Scientist: An exposed-looking loop phenylalanine stands out at this site on the target, a RelE/ParE family toxin from a type II toxin-antitoxin system of Rothia. The binder is an antibody Fv, numbered sequentially along each chain.

The target sequence is: MLIEYLNEELRLLAEDSSYKPKRFHPNLVRAYRKKLDIIITAPNEQSLRSFKSLRLEKLQGDRDGQYSIRLDSQFRLILRFKRVEPHKVAVLIEIVDYH

The starting design is: VH: QVQLVQSGAEVKKPGASVKVSCKASGYTFTDYFMHWVRQAPGQRLEWMGDIYPGEGITGYNQKFKGRVTITRDTSASTAYMELSSLRSEDTAVYYCARFPFRPLDSWGQGTLVTVSS VL: DIVMTQSPLSLPVTPGEPASISCRSRQSNEGIFVASILAWYLQKPGQSPQLLIYKVSNRESGVPDRFSGSGSGTDFTLKISRVEAEDVGVYYCFQIYAGQGTFGGGTKLEIK

A model of the two together, with the target as the first chain:
């Protein structure tokens, strides 16, 4: 899918090899990049559901219409999907601390 | 020190099948897509398909759908590409390549497959 | 279908001169898309391809700073500020879109 970043830090983590995040451990950055590789390679949202390791979950309440994927035991990536014909777009919103 | 070591050259007759192996080392094999790319003599690189080894999920170039099968053995850190119903046009060097954050950053040495009668 | 068009197909260059290689991404059935993971590879004679540039403009470790990538949307460029003899080979652009990988047709760089 095409990627759109709503958070500049998410874009820097994905696209700038020199970026040094202050609040994320290097292991989390590696996990984010691995999951991003899956999202980039996937043709649509349905194909992402077949990746059990993502634990793709539809969110409710204030995050209705949003999804989470697991980065590690502590952090989740929040995203949504949109369609800009003929393209499927994953809109990356933020990394959240589950604890 | 990522290394991708492929199986040796093969000579096949038309109508046969070939299975090329790619043994990975220096990284967690199950965490990264493995891609297969071929190059006929004097021709461009051609993408054949990929696999996510951790979950066995594959994608194929439609040109090869029905003739190509990509598999893996996670215990051996090895990916496989099998091409069936071989034709002389399938004579090529077949590469495996890893797809991490830096797409296709590591390539196998290539496996020459010659299809001749 | 996605088509990746490279130009020129053959690029003879005098050592020390600049070189520029173009890659254009088009959908075969009328569409414009934005590639976010465009990469450039050099295949030297008798070798496997090697990564030069990833995600449009990032140089791979060990790649000289005379190589630079740029572009957006459907049009991308690889530039070599001063060509050296070791730069001879075939250059390919590559992207993944909708689960499909696609290489450009290649640009053969030669010293004249």
């Amino acid at each position: 899918m095409l990627i759109e970043y709503l958070n500049e830090e998410l874009r820097l983590l994905a696209e700038d090899s020199s970026y040094k995040p202050k609040r994320f451990h290097p292991n989390l950055v590696r996990a984010y990049r691995k999951k991003l590789d899956i999202i980039i390679t996937a043709p649509n949202e349905q194909s992402l559901r077949s990746f059990k390791s993502l634990r793709l979950e539809k969110l409710q309440g204030d995050r209705d219409g949003q999804y989470s994927i697991r980065l590690d035991s502590q952090f989740r990536l929040i995203l949504r999907f949109k369609r800009v014909e003929p393209h499927k777009v994953a809109v990356l919103i933020e990394i959240v601390d589950y604890h | 020190q990522v290394q991708l070591v492929q199986s040796g050259a093969e000579v096949k007759k038309p109508g046969a099948s070939v299975k090329v192996s790619c043994k990975a080392s220096g990284y967690t094999f199950t965490d990264y897509f493995m891609h297969w790319v071929r190059q006929a003599p004097g021709q461009r690189l051609e993408w054949m398909g990929d696999i996510y080894p951790g979950e066995g999920i594959t994608g194929y170039n439609q040109k090869f759908k029905g003739r190509v099968t990509i598999t893996r053995d996670t215990s051996a850190s090895t990916a496989y590409m099998e091409l069936s119903s071989l034709r002389s046009e399938d004579t090529a060097v077949y590469y495996c390549a890893r797809f991490p954050f830096r797409p296709l950053d590591s390539w196998g040495q290539g496996t020459l497959v010659t299809v001749s009668s | 279908d996605i088509v990746m068009t490279q130009s020129p197909l053959s690029l003879p260059v005098t050592p020390g001169e600049p070189a520029s290689i173009s890659c254009r991404s088009r959908q075969s059935n009328e569409g414009i898309f934005v590639a976010s993971i465009l990469a450039w590879y050099l295949q030297k004679p008798g070798q496997s391809p090697q990564l030069l540039i990833y995600k449009v403009s990032n140089r791979e470790s060990g790649v000289p700073d005379r190589f630079s990538g740029s572009g957006s949307g459907t049009d991308f460029t690889l530039k070599i500020s001063r060509v050296e003899a070791e730069d001879v080979g075939v250059y390919y652009c590559f992207q993944i879109y909708a689960g499909q990988g696609t290489f450009g047709g290649g640009t053969k760089l030669e010293i004249k």

How do they meet?

Colleague: Every structure and binding outcome here is a computed prediction, with no laboratory measurement behind it. I mark binder residues as heavy or light; unmarked ones are the target's. That phenylalanine, Phe51, lies against heavy Phe33, Tyr52, Glu55 and Ile57. Heavy Asp31 pairs with Lys34 on a target helix, and heavy Phe101 rests on Ala14 and Arg33. The light chain reaches Glu15, Ile40 and His87. Each step starts from the best design so far, the baseline.

Scientist: What happens with heavy F33Q and heavy E55R?

Colleague: The pair comes out far behind in the prediction. Heavy Phe33 in CDR-H1 covers Ile38, Thr41 and Phe51, while heavy Glu55 in CDR-H2 hydrogen-bonds to Ser53 and the backbone of Lys52 and Ser53. The variant cannot be placed reliably, so its contacts are unknown. Plausibly glutamine gives up hydrophobic cover, and arginine cannot accept those bonds.

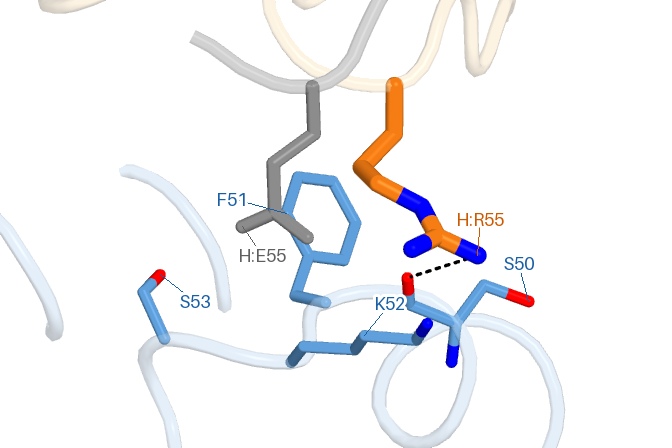
Heavy E55R is shown with the old side chain gray, the new one orange, and target Ser50, Phe51, Lys52 and Ser53 blue. Throughout, dashed lines are the polar contacts of just the one model drawn; the description keeps to bonds found in a majority of the models.

Scientist: And F33I, Y54H and Y97R, all in the light chain?

Colleague: They fall well behind the baseline. Light Arg97 in CDR-L3 still meets Leu2 and bonds to His87, but lacks the tyrosine's packing against that histidine. The framework replacement, light His54, loses the bond to Ser17, and light position 33 in CDR-L1 only grazes the target either way. The losses may add up, but none is isolated.

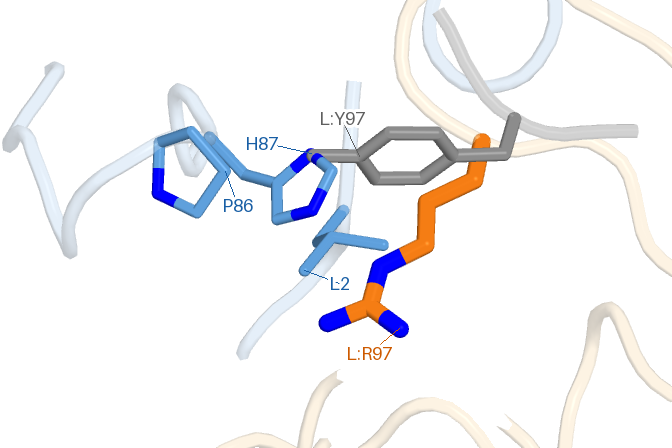
Light Y97R appears beside target Leu2, Pro86 and His87.

Scientist: What about heavy Y52F with light I37N?

Colleague: That comes out about level, so the baseline stays. Heavy Phe52 in CDR-H2 covers Ile38 and Phe51 as tyrosine does, suggesting the hydroxyl is dispensable. Light Asn37 in CDR-L1 keeps the contact with Ile40, although elsewhere heavy Phe99 leaves Asp37 and light Tyr54 leaves Ser17.

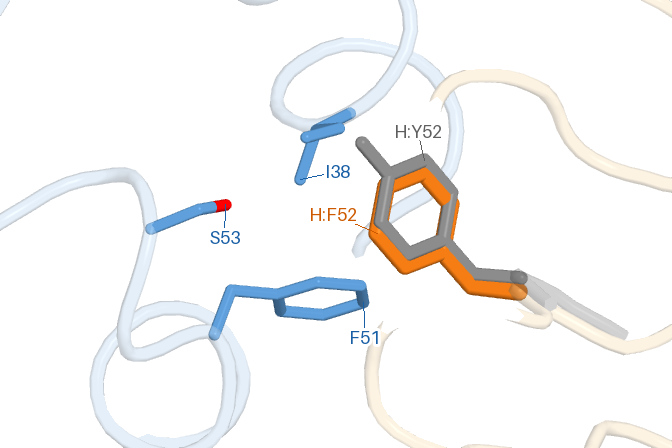
Heavy Y52F is drawn with target Ile38, Phe51 and Ser53.

Scientist: How do heavy Y52M, light N58Y and light Y97F fare?

Colleague: The prediction puts them far behind. Heavy Met52 keeps Phe51 but loses Ile38. Light Tyr58 in CDR-L2 gives up asparagine's bond to the Glu15 backbone, and light Phe97, lacking a hydroxyl, holds Leu2 but not His87. Heavy Glu55 also loses its bonds to the target backbone, so the cost may be spread across both chains.

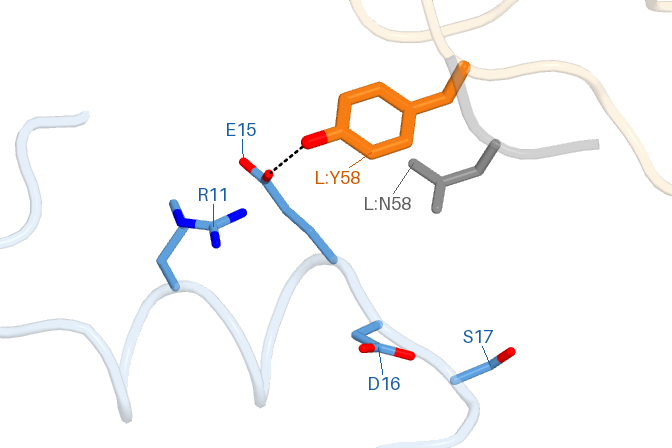
Light N58Y is shown near target Arg11, Glu15, Asp16 and Ser17.

Scientist: Suppose the light chain takes Y97D and A98F?

Colleague: It is roughly a tie, and neither is kept. Light Asp97 still bonds to His87 but gives up the ring's packing, while neighbouring light Phe98 settles against Pro86 and His87, perhaps compensating. Light Gly99 loses its backbone bond to Thr41.

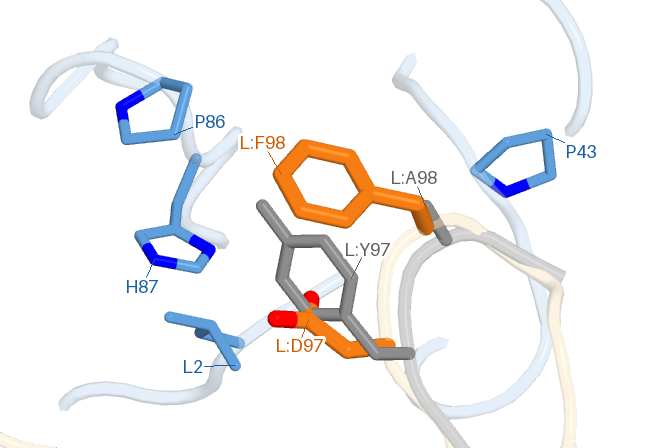
Light Y97D and A98F appear with target Leu2, Pro43, Pro86 and His87.

Scientist: What do heavy D31E and heavy F33M do?

Colleague: They leave the design far behind. Heavy Glu31 in CDR-H1 preserves the salt bridge to Lys34, but heavy Met33 merely brushes Thr41 and no longer covers Ile38 or Phe51. The missing ring is the likelier cause, since a flexible chain offers no broad, flat face.

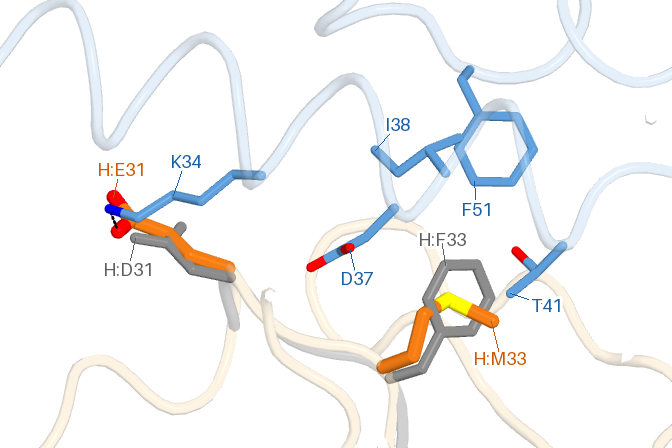
Heavy F33M and D31E are drawn with target Lys34, Asp37, Ile38, Thr41 and Phe51.

Scientist: What about light N29L, I37N and A98E?

Colleague: This step comes out ahead in the prediction, and all three enter the baseline. Light Leu29 in CDR-L1 leans on His87, where asparagine has no lasting contact. Light Glu98 forms a salt bridge with Lys88, where alanine only skims Thr41 and Pro43. Light Asn37 stays on Ile40. New hydrogen bonds also join light Ser28 to His87 and light Asn58 to Ser17. Fuller engagement of His87 and Lys88 may explain the gain, though the credit belongs to the set.

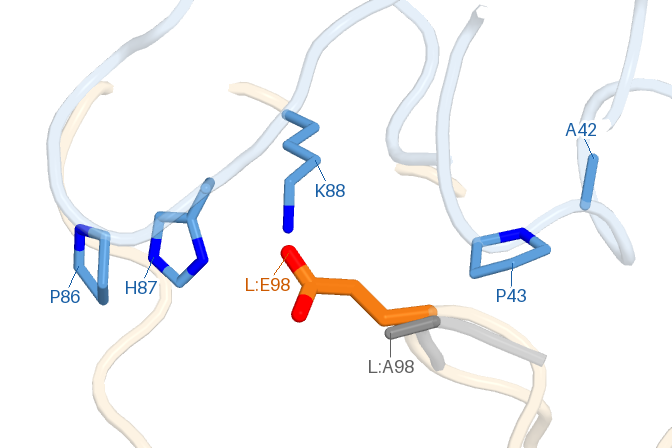
Light A98E is shown with target Pro43, Pro86, His87 and Lys88.

Scientist: From there, how do heavy D50I and Y52M compare?

Colleague: They trail by a wide margin. Heavy position 50 in CDR-H2 hardly reaches Thr41 before or after. Heavy Met52 trades Ile38 for Pro43, the binder shifts, and heavy Glu55 loses contacts along Phe51, Lys52 and Ser53. Both steps containing this methionine lose its Ile38 contact, which suggests that a ring fits better.

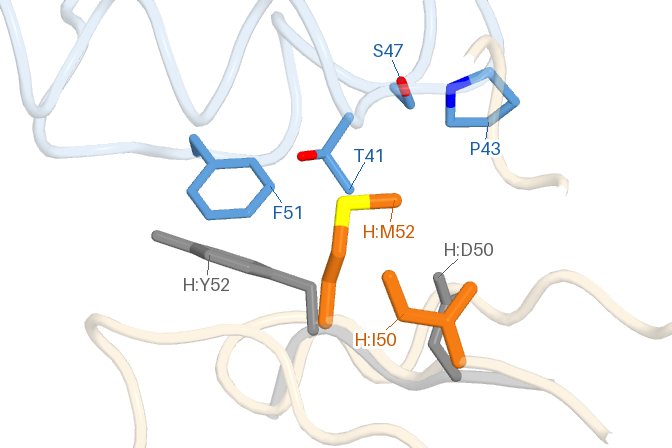
Heavy Y52M and D50I appear with target Thr41, Pro43, Ser47 and Phe51, the old binder laid onto the new pose.

Scientist: And heavy F99Y with light I96E?

Colleague: That lands far behind. In the baseline, heavy Phe99 in CDR-H3 grazes Asp37, and light Ile96 in CDR-L3 grazes Ile40 and Thr41. No dependable arrangement emerges for the variant. Burying a charge or a hydroxyl there could be costly, but the contacts cannot settle it.

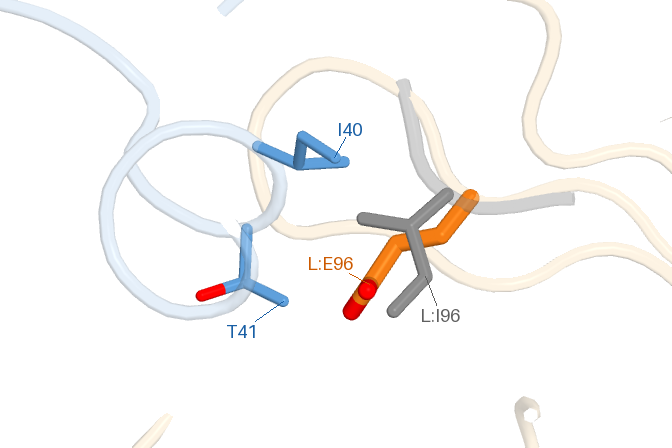
Light I96E is drawn beside target Ile40 and Thr41.

Scientist: What comes of heavy F101W and light F33N?

Colleague: The pair moves ahead and becomes the baseline. Heavy Trp101 in CDR-H3 retains Ala14, Arg33 and its own backbone's bond to Asp37, and its larger ring also reaches Ser17. Light Asn33 remains marginal, near Glu4. Light Val34 gains Val89, while light Asn58 loses its bonds to Ser17. The broader aromatic surface probably helps, though it is not tested alone.

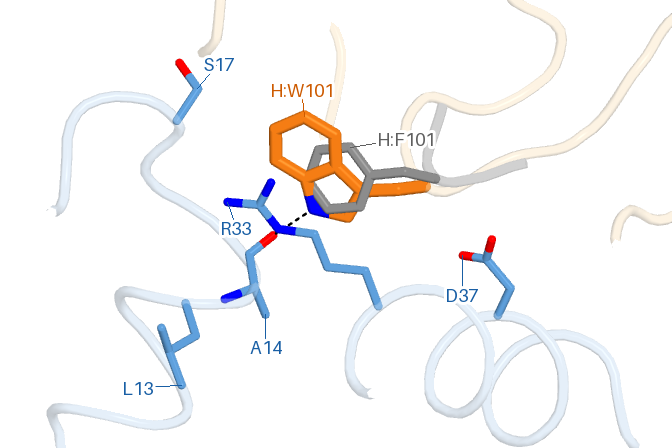
Heavy F101W is shown among target Leu13, Ala14, Ser17, Arg33 and Asp37.

Scientist: How about heavy P100E and light A35S?

Colleague: They come out ahead, and both are carried forward. In CDR-L1, light Ala35 by now rests on Tyr5 and bonds backbone to backbone with Ile3. Serine preserves that and adds a hydrogen bond to Glu15. Heavy position 100 in CDR-H3 only skims Asp37 either way, so the new hydroxyl is the more visible explanation, without being a proven one.

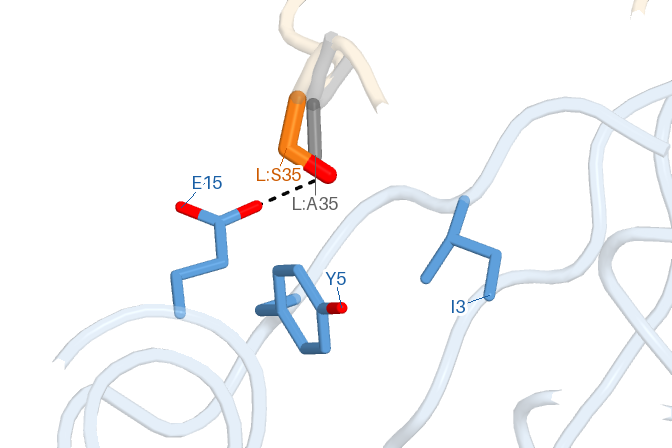
Light A35S appears with target Ile3, Tyr5 and Glu15.

Scientist: What follows from heavy I57D and light E98G?

Colleague: The design drops far behind. Heavy Asp57 in CDR-H2 still touches Phe51 and swaps packing against Ser50 for a hydrogen bond, but nearby heavy Glu55 loses its bonds to the target backbone. Light Gly98 forfeits both the salt bridge to Lys88 and the bond to its backbone. Either region could account for the drop.

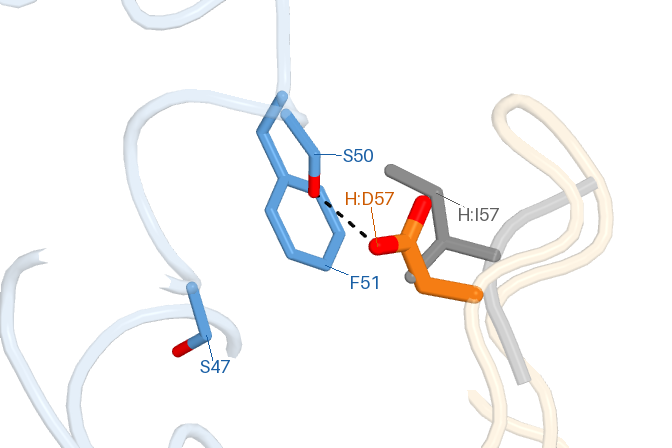
Heavy I57D is drawn with target Ser47, Ser50 and Phe51.

Scientist: And heavy D31E with light S35Y?

Colleague: They are neither ahead nor behind, and the baseline stands. Heavy Glu31 again pairs with Lys34. Light Tyr35 lies against Glu15 but gives up serine's hydrogen bonds and its Tyr5 contact. The contacts don't clearly explain why this costs so little.

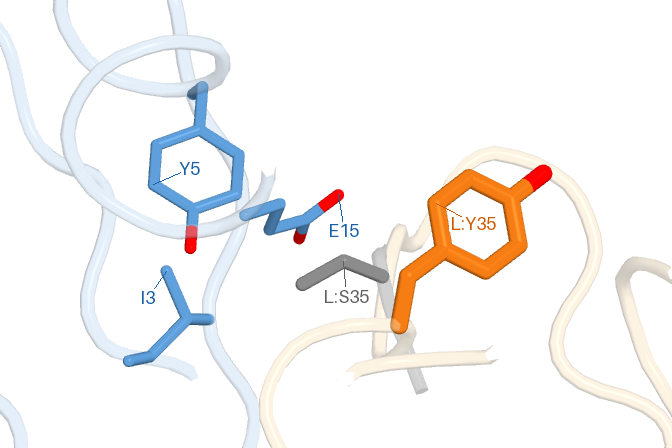
Light S35Y is shown beside target Ile3, Tyr5 and Glu15.

Scientist: What about heavy Y32I and light S35G?

Colleague: The prediction is essentially unchanged, so neither is adopted. Heavy Ile32 in CDR-H1 loses tyrosine's contact with Lys34, and light Gly35 keeps only the backbone bond to Ile3, while heavy Phe33 gains Asp37. This cautions against treating the serine's bond to Glu15 as essential.

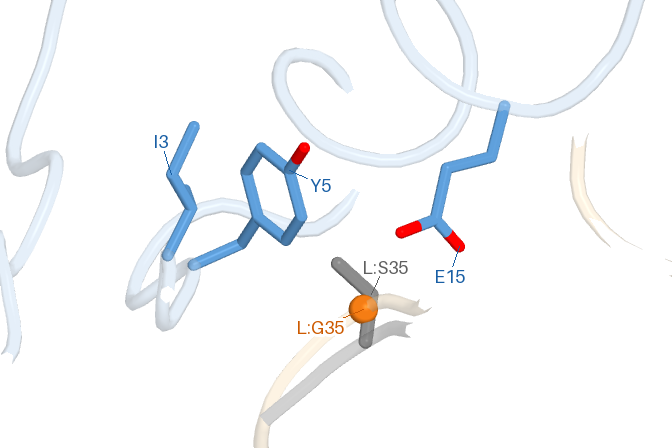
Light S35G appears near target Ile3, Tyr5 and Glu15.

Scientist: How do heavy E55F and light Y97K do?

Colleague: They come out a long way behind. Heavy Phe55 lies along Phe51, Lys52 and Ser53, but its ring cannot make glutamate's hydrogen bonds. Light Lys97 keeps Leu2 and loses His87, and light Glu98 loses its salt bridge to Lys88. Packing alone seems a poor substitute for these polar contacts.

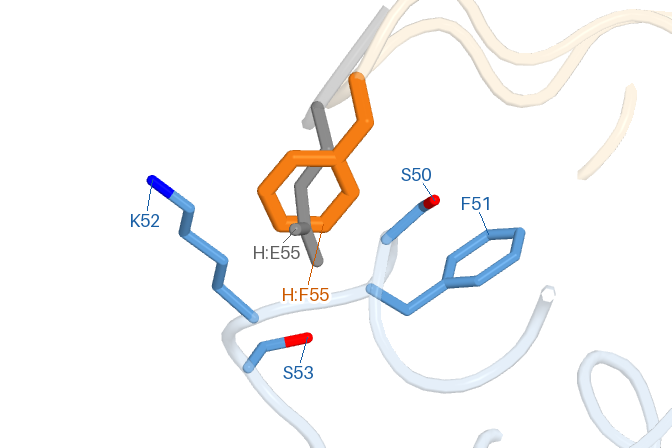
Heavy E55F is drawn with target Ser50, Phe51, Lys52 and Ser53.

Scientist: Which design is best overall?

Colleague: The one carrying heavy P100E and F101W with light N29L, F33N, A35S, I37N and A98E. It comes out far ahead of the start, with a confidently predicted interface.

Its sequence is: VH: QVQLVQSGAEVKKPGASVKVSCKASGYTFTDYFMHWVRQAPGQRLEWMGDIYPGEGITGYNQKFKGRVTITRDTSASTAYMELSSLRSEDTAVYYCARFEWRPLDSWGQGTLVTVSS VL: DIVMTQSPLSLPVTPGEPASISCRSRQSLEGINVSSNLAWYLQKPGQSPQLLIYKVSNRESGVPDRFSGSGSGTDFTLKISRVEAEDVGVYYCFQIYEGQGTFGGGTKLEIK

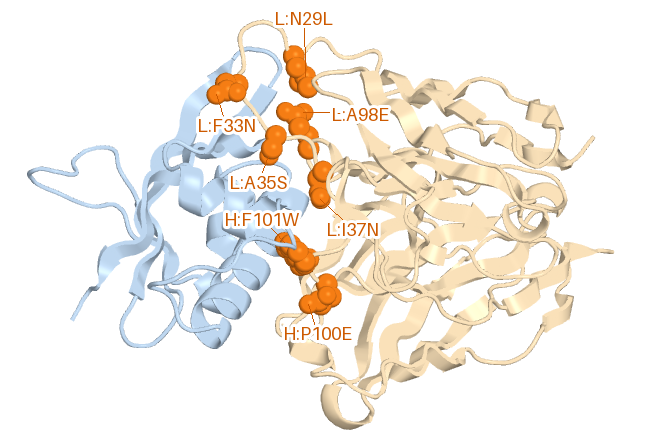
The whole final complex shows the target in pale blue, the binder in pale orange, and side chains that differ from the start as orange spheres.

Scientist: So what does this target want from a binder?

Colleague: The predictions favor aromatic rings at heavy 33 and 52 over Ile38 and Phe51, hydrophobic heavy Ile57 alongside, and heavy Glu55 accepting hydrogen bonds from Lys52 and Ser53. They favor acids at heavy 31 and light 98, facing Lys34 and Lys88, and a large aromatic at heavy 101. Around His87 they favor light Leu29 and light Tyr97, which both packs and hydrogen-bonds. Light 35 appears tolerant, with serine fitting neatly.

They disfavor designs with methionine in place of those heavy-chain rings, arginine or phenylalanine at heavy 55, a positive charge at light 97, glycine at light 98, or an acid at heavy 57 or light 96. Since every step combines replacements, each of these preferences remains an inference.